# Predicted Effects of Mutations in an 85-Residue Minibinder against a Bacterial Ester Cyclase

The target is an ester cyclase from Bacteria.

Target sequence: MSRDNATIVRQFVDDVITQGNIEAAGKYIWEDVVEQVPLPGQGPGLEGLKDILRAMRTGFPDIVFSIQEQITEHDKVASRFEWTGTHNGEFLGIPATGRPVRVWGIVIDRLEEGRIKDTRIIMDTMSLMGQLGVLPPPPTP

Starting binder sequence: QLEIDVDEFLREMSGFDLSDPADKAKFEAELGKVKARVEAADSVHFVYSDGDSFVLPPKRAIGFLGFLGYFKVPLPRSMRARLRR

Every structure and every binding outcome reported here is computed by a model; none is measured.

## 1. Gly66→Ser

Gly66 sits in helix 3 of the binder, where it only grazes the target's Leu92 and Gly93. The mutation adds a small polar side chain.

The binder carrying Gly66→Ser is predicted to outperform the parent sequence in binding the target, and Ser66 is carried forward. Ser66 rests against the target's Gly93 and hydrogen-bonds to its backbone, while the binder's Tyr70 lets go of Gly93. The likely reason is that even a small side chain offers contact that glycine cannot.

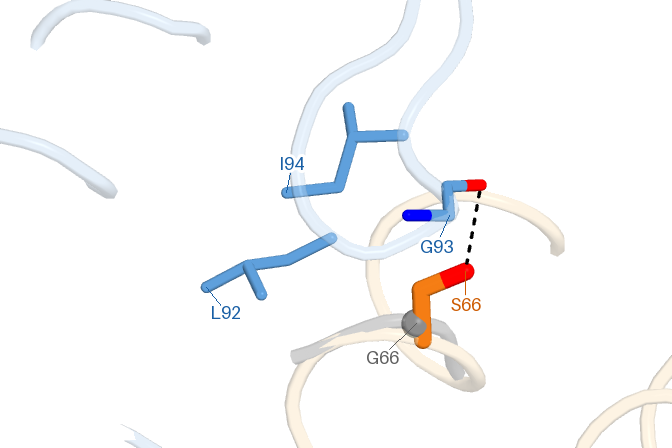
Close-up of Gly66→Ser, with the old side chain gray, the new one orange, and the target's Leu92, Gly93 and Ile94 blue. Each close-up shows one of several predicted models, with close polar atoms joined by dashes; the text follows the consensus of the predictions, so the two can differ.

## 2. Lys35→Asn

Lys35, in helix 2 of the binder, hydrogen-bonds through its side chain to the backbone of the target's Gly93. The mutation replaces it with a shorter, uncharged polar residue.

Lys35→Asn is likely a setback, and the parent sequence keeps its lysine. Asn35 has no lasting contact with the target. The binder's Arg60 gains a hydrogen bond to the backbone of the target's Gly133, but this does not appear to compensate. Asparagine is probably too short to replace the lost contact.

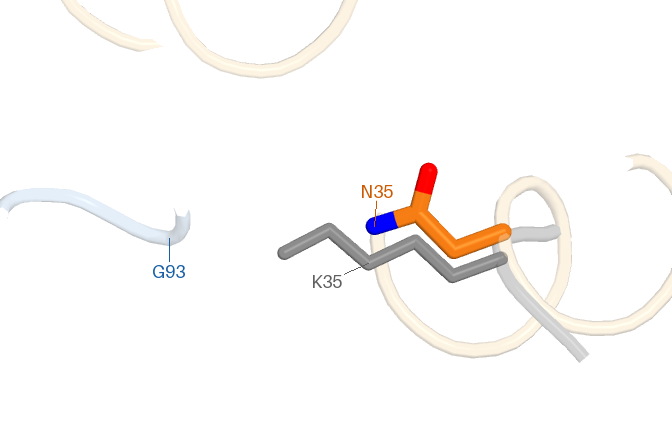
Close-up of Lys35→Asn beside the target's Gly93.

## 3. Phe67→Leu

Phe67, in helix 3, lies against the target's Met129, Val134 and Leu135. The mutation keeps the position nonpolar but removes the aromatic ring.

From what the model says, Phe67→Leu likely diminishes binding, and it is not kept. Leu67 still meets Met129 and Leu135 but loses Val134. Nearby, the binder's Leu83 picks up contact with the target's Leu135 as Phe64 gives it up. The smaller leucine side chain likely covers less of this nonpolar patch.

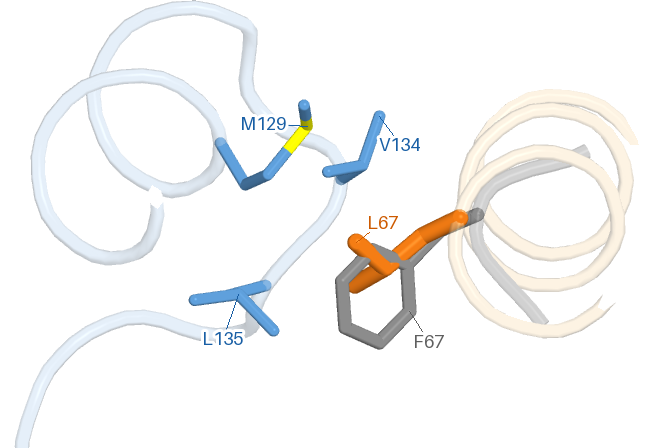
Close-up of Phe67→Leu with the target's Met129, Val134 and Leu135.

## 4. Met79→Ile

Met79, in helix 4, sits against the target's Met126. The mutation exchanges one nonpolar side chain for another of a different shape.

The binder carrying Met79→Ile is predicted to match the parent sequence in binding the target, so the parent sequence stands. Ile79 merely brushes Met126, and the binder's Leu75 loses the target's Leu135. Arg60 gains a hydrogen bond to the backbone of the target's Gly133. The even result suggests that the methionine contact matters little, perhaps because the position stays nonpolar.

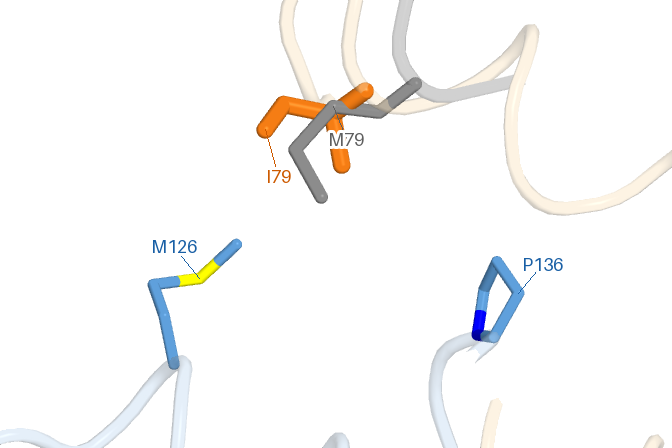
Close-up of Met79→Ile with the target's Met126 and Pro136.

## 5. Phe64→Tyr + Phe67→Arg + Leu75→Glu

This triple mutant brings polar or charged groups to three nonpolar positions. Phe64 (helix 3) and Leu75 (loop) both touch the target's Leu135; Phe67 (helix 3) touches Met129, Val134 and Leu135.

Phe64→Tyr + Phe67→Arg + Leu75→Glu is likely a large setback, and none of the three is retained. The predicted pose shifts. Tyr64 moves to the target's Pro136, Arg67 keeps all three of its neighbors, and Glu75 is left without lasting contact. New hydrogen bonds run from the binder's Lys59 and Arg60 to the backbones of the target's Ala96 and Gly133, and Leu83 reaches Leu135. Charge placed against a nonpolar surface is a plausible cause, but the mutations cannot be separated.

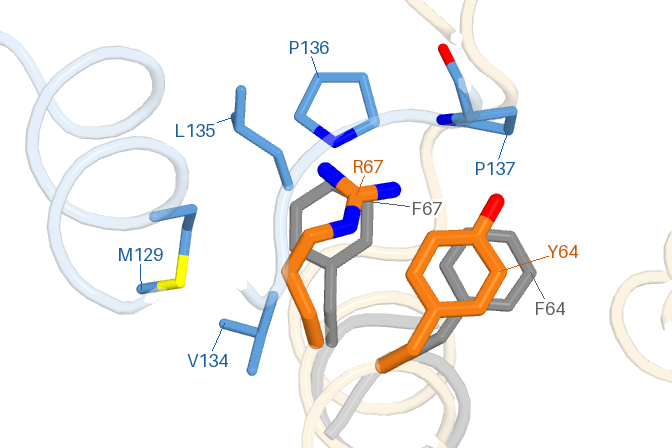
Close-up of Phe67→Arg and Phe64→Tyr with the target's Met129, Val134, Leu135, Pro136 and Pro137.

## 6. Leu56→Phe

Leu56 lies in strand 3 of the binder and has no lasting contact with the target. The mutation introduces a larger, aromatic side chain.

From what the model says, Leu56→Phe likely enhances binding, and Phe56 joins the parent sequence. Yet Phe56 makes no lasting contact with the target either, so the contacts do not explain the gain.

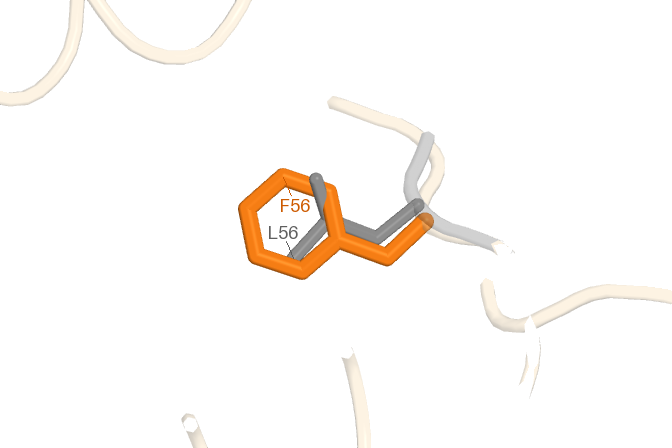
Close-up of Leu56→Phe, with no target residue close enough to be drawn.

## 7. Ser66→Ala

This mutation revisits helix 3 at position 66, where Ser66 touches the target's Gly93 and hydrogen-bonds to its backbone. Alanine is similarly small but cannot form that side-chain bond.

The binder carrying Ser66→Ala is predicted to match the parent sequence in binding the target, so serine stays. Ala66 rests against the target's Gly93 and Ile94, and the binder's Lys24 gains a hydrogen bond to the backbone of Gly41. Nonpolar contact from a small side chain likely makes up for the missing hydrogen bond.

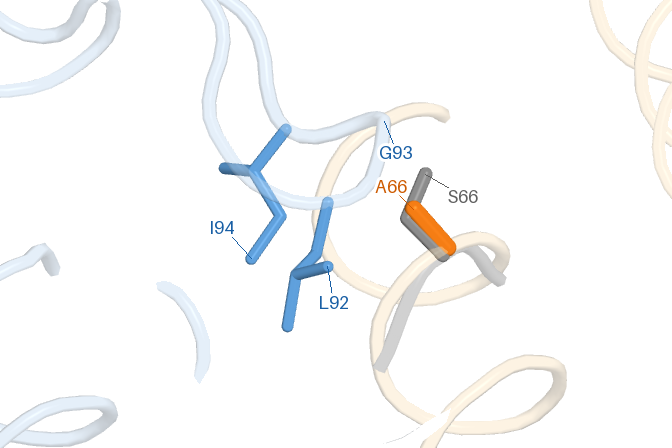
Close-up of Ser66→Ala with the target's Leu92, Gly93 and Ile94.

## 8. Ser19→Asp + Ser66→His + Phe67→Tyr

Ser19, in a loop of the binder, skims the target's Gln42 and Gly43. Ser66 holds its contact and hydrogen bond at Gly93, while Phe67 lies against Met126, Met129, Val134 and Leu135. The mutant adds a negative charge, a bulkier ring and a hydroxyl group, respectively.

Ser19→Asp + Ser66→His + Phe67→Tyr is likely a large setback, and the parent sequence is unchanged. The model does not settle on a reliable pose, so there are no new contacts to interpret and no way to assign the loss to one mutation.

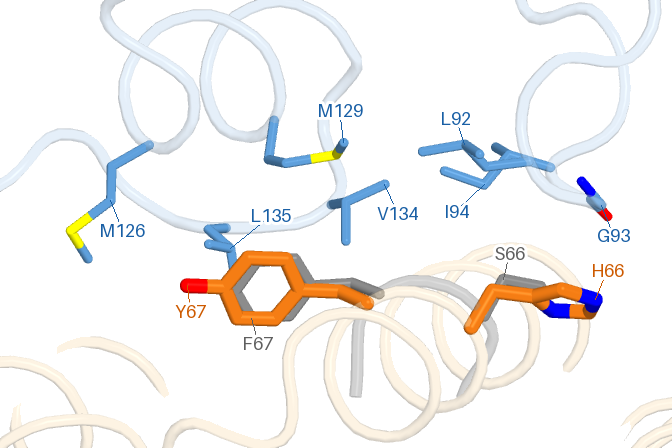
Close-up of Phe67→Tyr and Ser66→His with the target's Leu92, Gly93, Ile94, Met126, Met129, Val134 and Leu135.

## 9. Lys24→Ile + Lys35→Asn + Ile62→Leu

Two helix 2 lysines change here: Lys24, which rests against the target's Gly41, and Lys35, which hydrogen-bonds to the backbone of Gly93. In helix 3, Ile62 sits against Pro95.

From what the model says, Lys24→Ile + Lys35→Asn + Ile62→Leu likely diminishes binding, and all three are dropped. Ile24 and Leu62 keep their predecessors' contacts, but Asn35 has none that lasts. The binder's Leu18 gains a backbone-to-backbone hydrogen bond with Gly41, and Phe54 reaches Pro136 and Pro137. Contacts from Phe64 to Leu135, Arg82 to Pro139 and Leu83 to Pro136 disappear. Losing the longer, charged Lys35 may contribute, as in mutant 2, though the combination leaves this open.

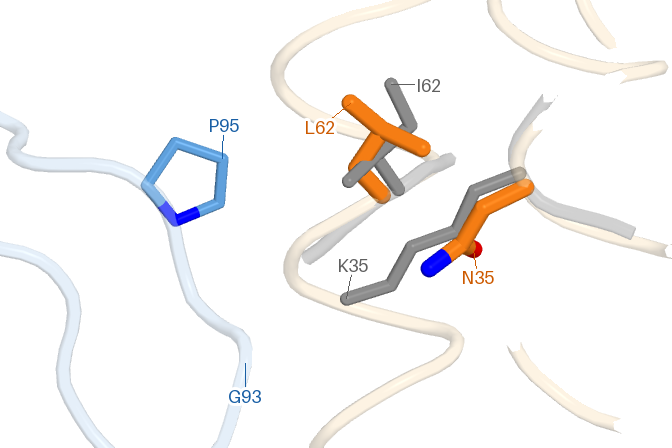
Close-up of Ile62→Leu and Lys35→Asn with the target's Gly93 and Pro95.

## 10. Arg60→Asn + Ile62→Arg + Tyr70→Leu

All three positions lie in helix 3. Arg60 skims the target's Gly133 through Pro136, Ile62 sits against Pro95, and Tyr70 covers Pro40 and Leu92.

The binder carrying Arg60→Asn + Ile62→Arg + Tyr70→Leu is predicted to fall far below the parent sequence in binding the target, which therefore stays in place. Asn60 hydrogen-bonds to the backbone of Gly133, Arg62 only skims Pro95, and Leu70 retains Pro40 and Leu92. The binder's Phe54 gains Pro136 and Phe56 gains Val134 and Leu135, while Ser66 loses its packing against Gly93. A charged side chain in place of Ile62 likely suits Pro95 poorly, but its share of the loss is unknown.

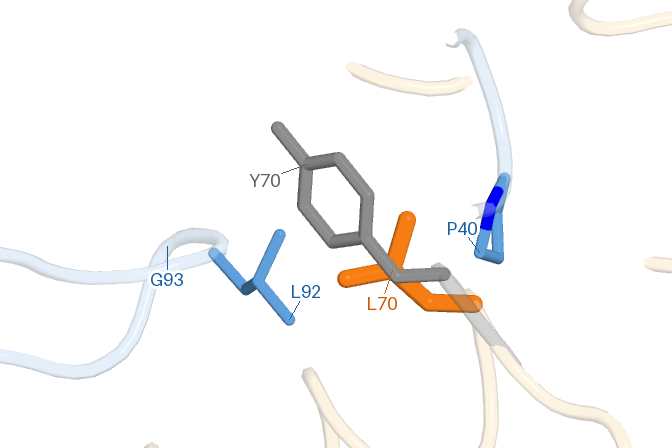
Close-up of Tyr70→Leu with the target's Pro40, Leu92 and Gly93.

## 11. Phe64→Gln

Phe64, in helix 3, rests against the target's Leu135. The mutation substitutes a polar, non-aromatic side chain.

Phe64→Gln is likely a large setback, and phenylalanine remains. Gln64 hydrogen-bonds to the backbone of the target's Val134, and the binder's Lys24 does the same with Gly41. Even so, the predicted loss is large, probably because a polar side chain is a poor substitute for an aromatic one beside Leu135.

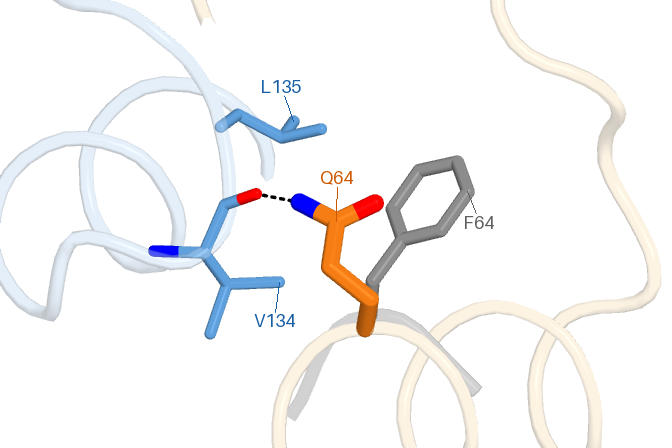
Close-up of Phe64→Gln with the target's Val134 and Leu135.

## 12. Gln1→Glu

Gln1 is the first residue of the binder, in a loop without lasting target contact. The mutation adds a negative charge.

From what the model says, Gln1→Glu likely has no effect on binding, and the parent sequence keeps Gln1. Glu1 also stays clear of the target, which fits the even result.

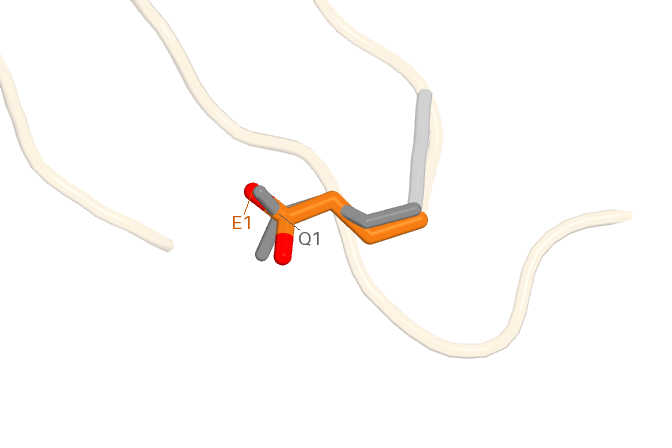
Close-up of Gln1→Glu, with no target residue close enough to be drawn.

## 13. Ser14→Glu + Gly69→Ala + Met79→Leu

Ser14 (loop) and Gly69 (helix 3) have no lasting contact with the target, whereas Met79 (helix 4) touches Met126. The mutant gains a charge, a methyl group and a different nonpolar side chain.

The binder carrying Ser14→Glu + Gly69→Ala + Met79→Leu is predicted to outperform the parent sequence in binding the target, and all three mutations are carried forward. None of the new residues holds lasting contact with the target, but the pose shifts. The binder's Lys24 hydrogen-bonds to the backbone of Gly41, Asp52 meets Pro139 and Phe54 meets Pro136; Phe64 leaves Leu135 and Arg82 leaves Pro139. The contacts do not show which mutation is responsible.

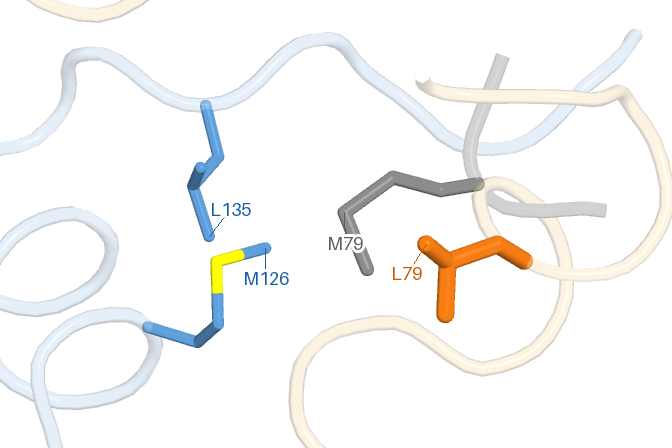
Close-up of Met79→Leu with the target's Met126 and Leu135.

## 14. Phe54→Tyr + Gly63→Ala + Leu75→Phe

Phe54, in strand 3, rests against the target's Pro136 and Pro137. Gly63, in helix 3, grazes Ile94, Pro95 and Val134, and Leu75, in a loop, touches Pro136.

Phe54→Tyr + Gly63→Ala + Leu75→Phe is likely a large setback, and none is adopted. Tyr54 keeps only Pro136, Ala63 presses on Val134, and Phe75 spreads over Met126, Leu135 and Pro136. The binder's Phe56 gains Pro136, Phe67 gains Val134 and Arg60 hydrogen-bonds to the backbone of Leu135. Leu18 loses Pro40, and Lys59 loses both Pro95 and its bond to the backbone of Ala96. Added bulk may disturb the fit, but no single mutation can be blamed.

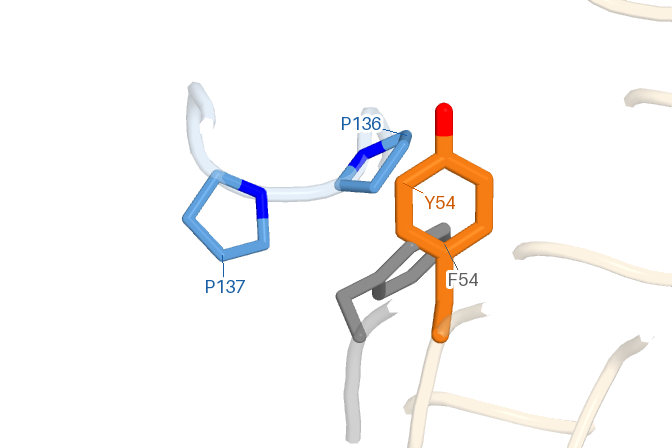
Close-up of Phe54→Tyr with the target's Pro136 and Pro137.

## 15. Leu18→Phe + Lys59→Phe + Arg84→Ile

Leu18 (loop) touches the target's Pro40. Lys59 (helix 3) rests against Pro95 and hydrogen-bonds to the backbone of Ala96. Arg84 (loop) has no lasting target contact.

From what the model says, Leu18→Phe + Lys59→Phe + Arg84→Ile likely diminishes binding by a wide margin, and the parent sequence is kept. Phe18 covers Pro40 and Gly41, Phe59 moves to Thr97, and Ile84 remains without lasting contact. The binder's Phe56 gains Leu135 and Pro136, while Lys24, Asp52 and Phe54 lose Gly41, Pro139 and Pro137, respectively. Phenylalanine cannot replace the lysine side chain's hydrogen bond, a possible part of the loss.

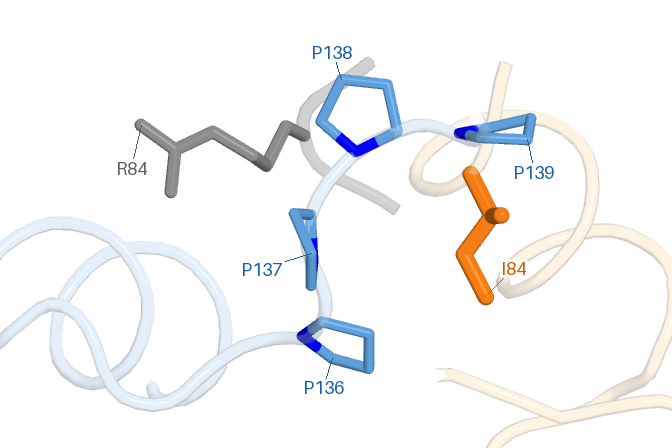
Close-up of Arg84→Ile, with the old binder laid onto the new pose, near the target's Pro136, Pro137, Pro138 and Pro139.

## 16. Ser19→Leu + Asp52→Asn + Leu75→Ile

Ser19 (loop) skims the target's Gln42, Asp52 (strand 3) rests against Pro139, and Leu75 (loop) touches Pro136. The mutant removes one charge and alters two loop side chains.

The binder carrying Ser19→Leu + Asp52→Asn + Leu75→Ile is predicted to fall far short of the parent sequence in binding the target, so no change is made. Leu19 meets Gly41, Asn52 loses lasting contact, and Ile75 touches Met126 and Pro136. The binder's Phe56 gains Val134 and Leu135, but Leu18 loses Pro40 and Lys24 loses both its contact and its hydrogen bond at Gly41. The contacts do not single out a cause.

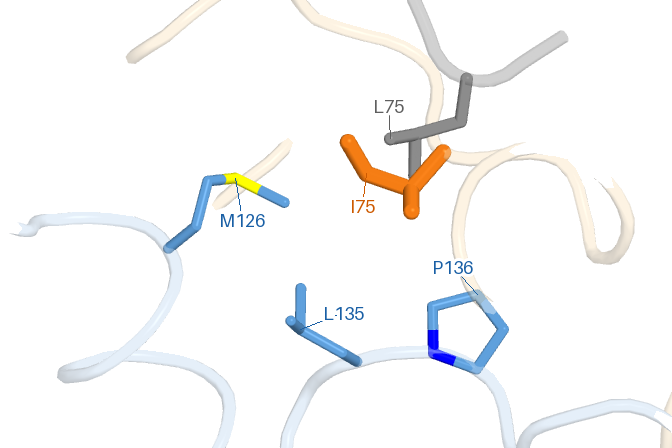
Close-up of Leu75→Ile with the target's Met126, Leu135 and Pro136.

## 17. Ala22→Glu

Ala22, in helix 2, has no lasting contact with the target. The mutation adds a longer, negatively charged side chain.

Ala22→Glu is likely a wash, and alanine stays. Glu22 also lacks lasting target contact, consistent with a position that has little direct role at the interface.

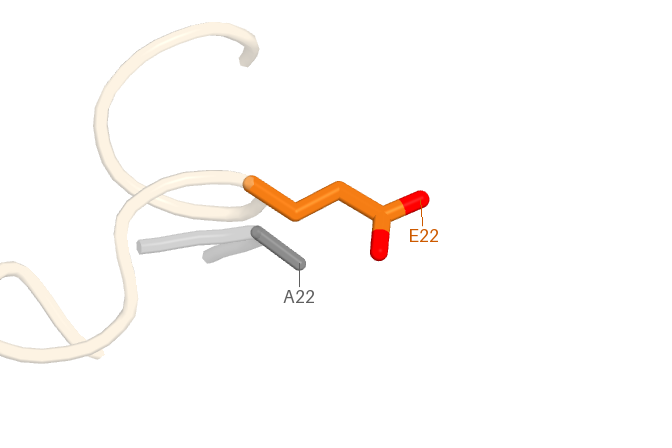
Close-up of Ala22→Glu, with no target residue close enough to be drawn.

## Final design

The overall best is mutant 13, which carries Ser14→Glu, Leu56→Phe, Gly66→Ser, Gly69→Ala and Met79→Leu. It is predicted to bind far better than the starting binder.

Final binder sequence: QLEIDVDEFLREMEGFDLSDPADKAKFEAELGKVKARVEAADSVHFVYSDGDSFVFPPKRAIGFLSFLAYFKVPLPRSLRARLRR

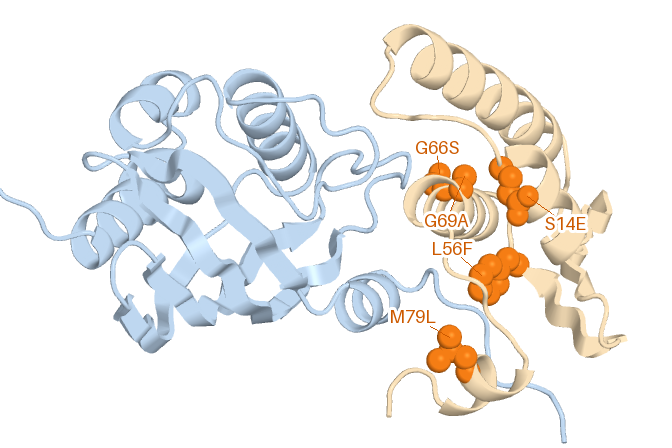
The whole final complex, with the target pale blue, the binder pale orange, and the side chains that differ from the start shown as orange spheres.

## What this target wants from a binder

The predictions favor a broad nonpolar face on helix 3. Phe64 and Phe67 carry the clearest lessons: Gln at 64 and Leu at 67 each lose predicted binding alone, so both positions favor phenylalanine against the target's Met126, Met129 and the Leu135–Pro136 stretch. Tyr70 and Phe71 cover Pro40 and Leu92, and Ile62 meets Pro95; changes at 62 and 70 were tried only in combinations, and Phe71 was never varied.

Position 35 favors lysine, whose side chain reaches the backbone of the target's Gly93. Position 66 favors a small side chain: serine and alanine are predicted to perform alike, so the hydrogen bond is not essential. Position 79 tolerates different nonpolar residues. Phenylalanine is favored over leucine at 56, although its benefit lacks a contact-based explanation.

Polar replacements at Phe64 are best avoided, as is shortening Lys35. More tentatively, the predictions advise keeping Leu18, Lys59, Asp52, Phe54 and Leu75, since their replacements appear only in mutants with large predicted losses. Hydrogen bonds gained elsewhere do not reliably rescue a damaged nonpolar contact. Away from the interface, a negative charge at position 1 or 22 is predicted to make little difference.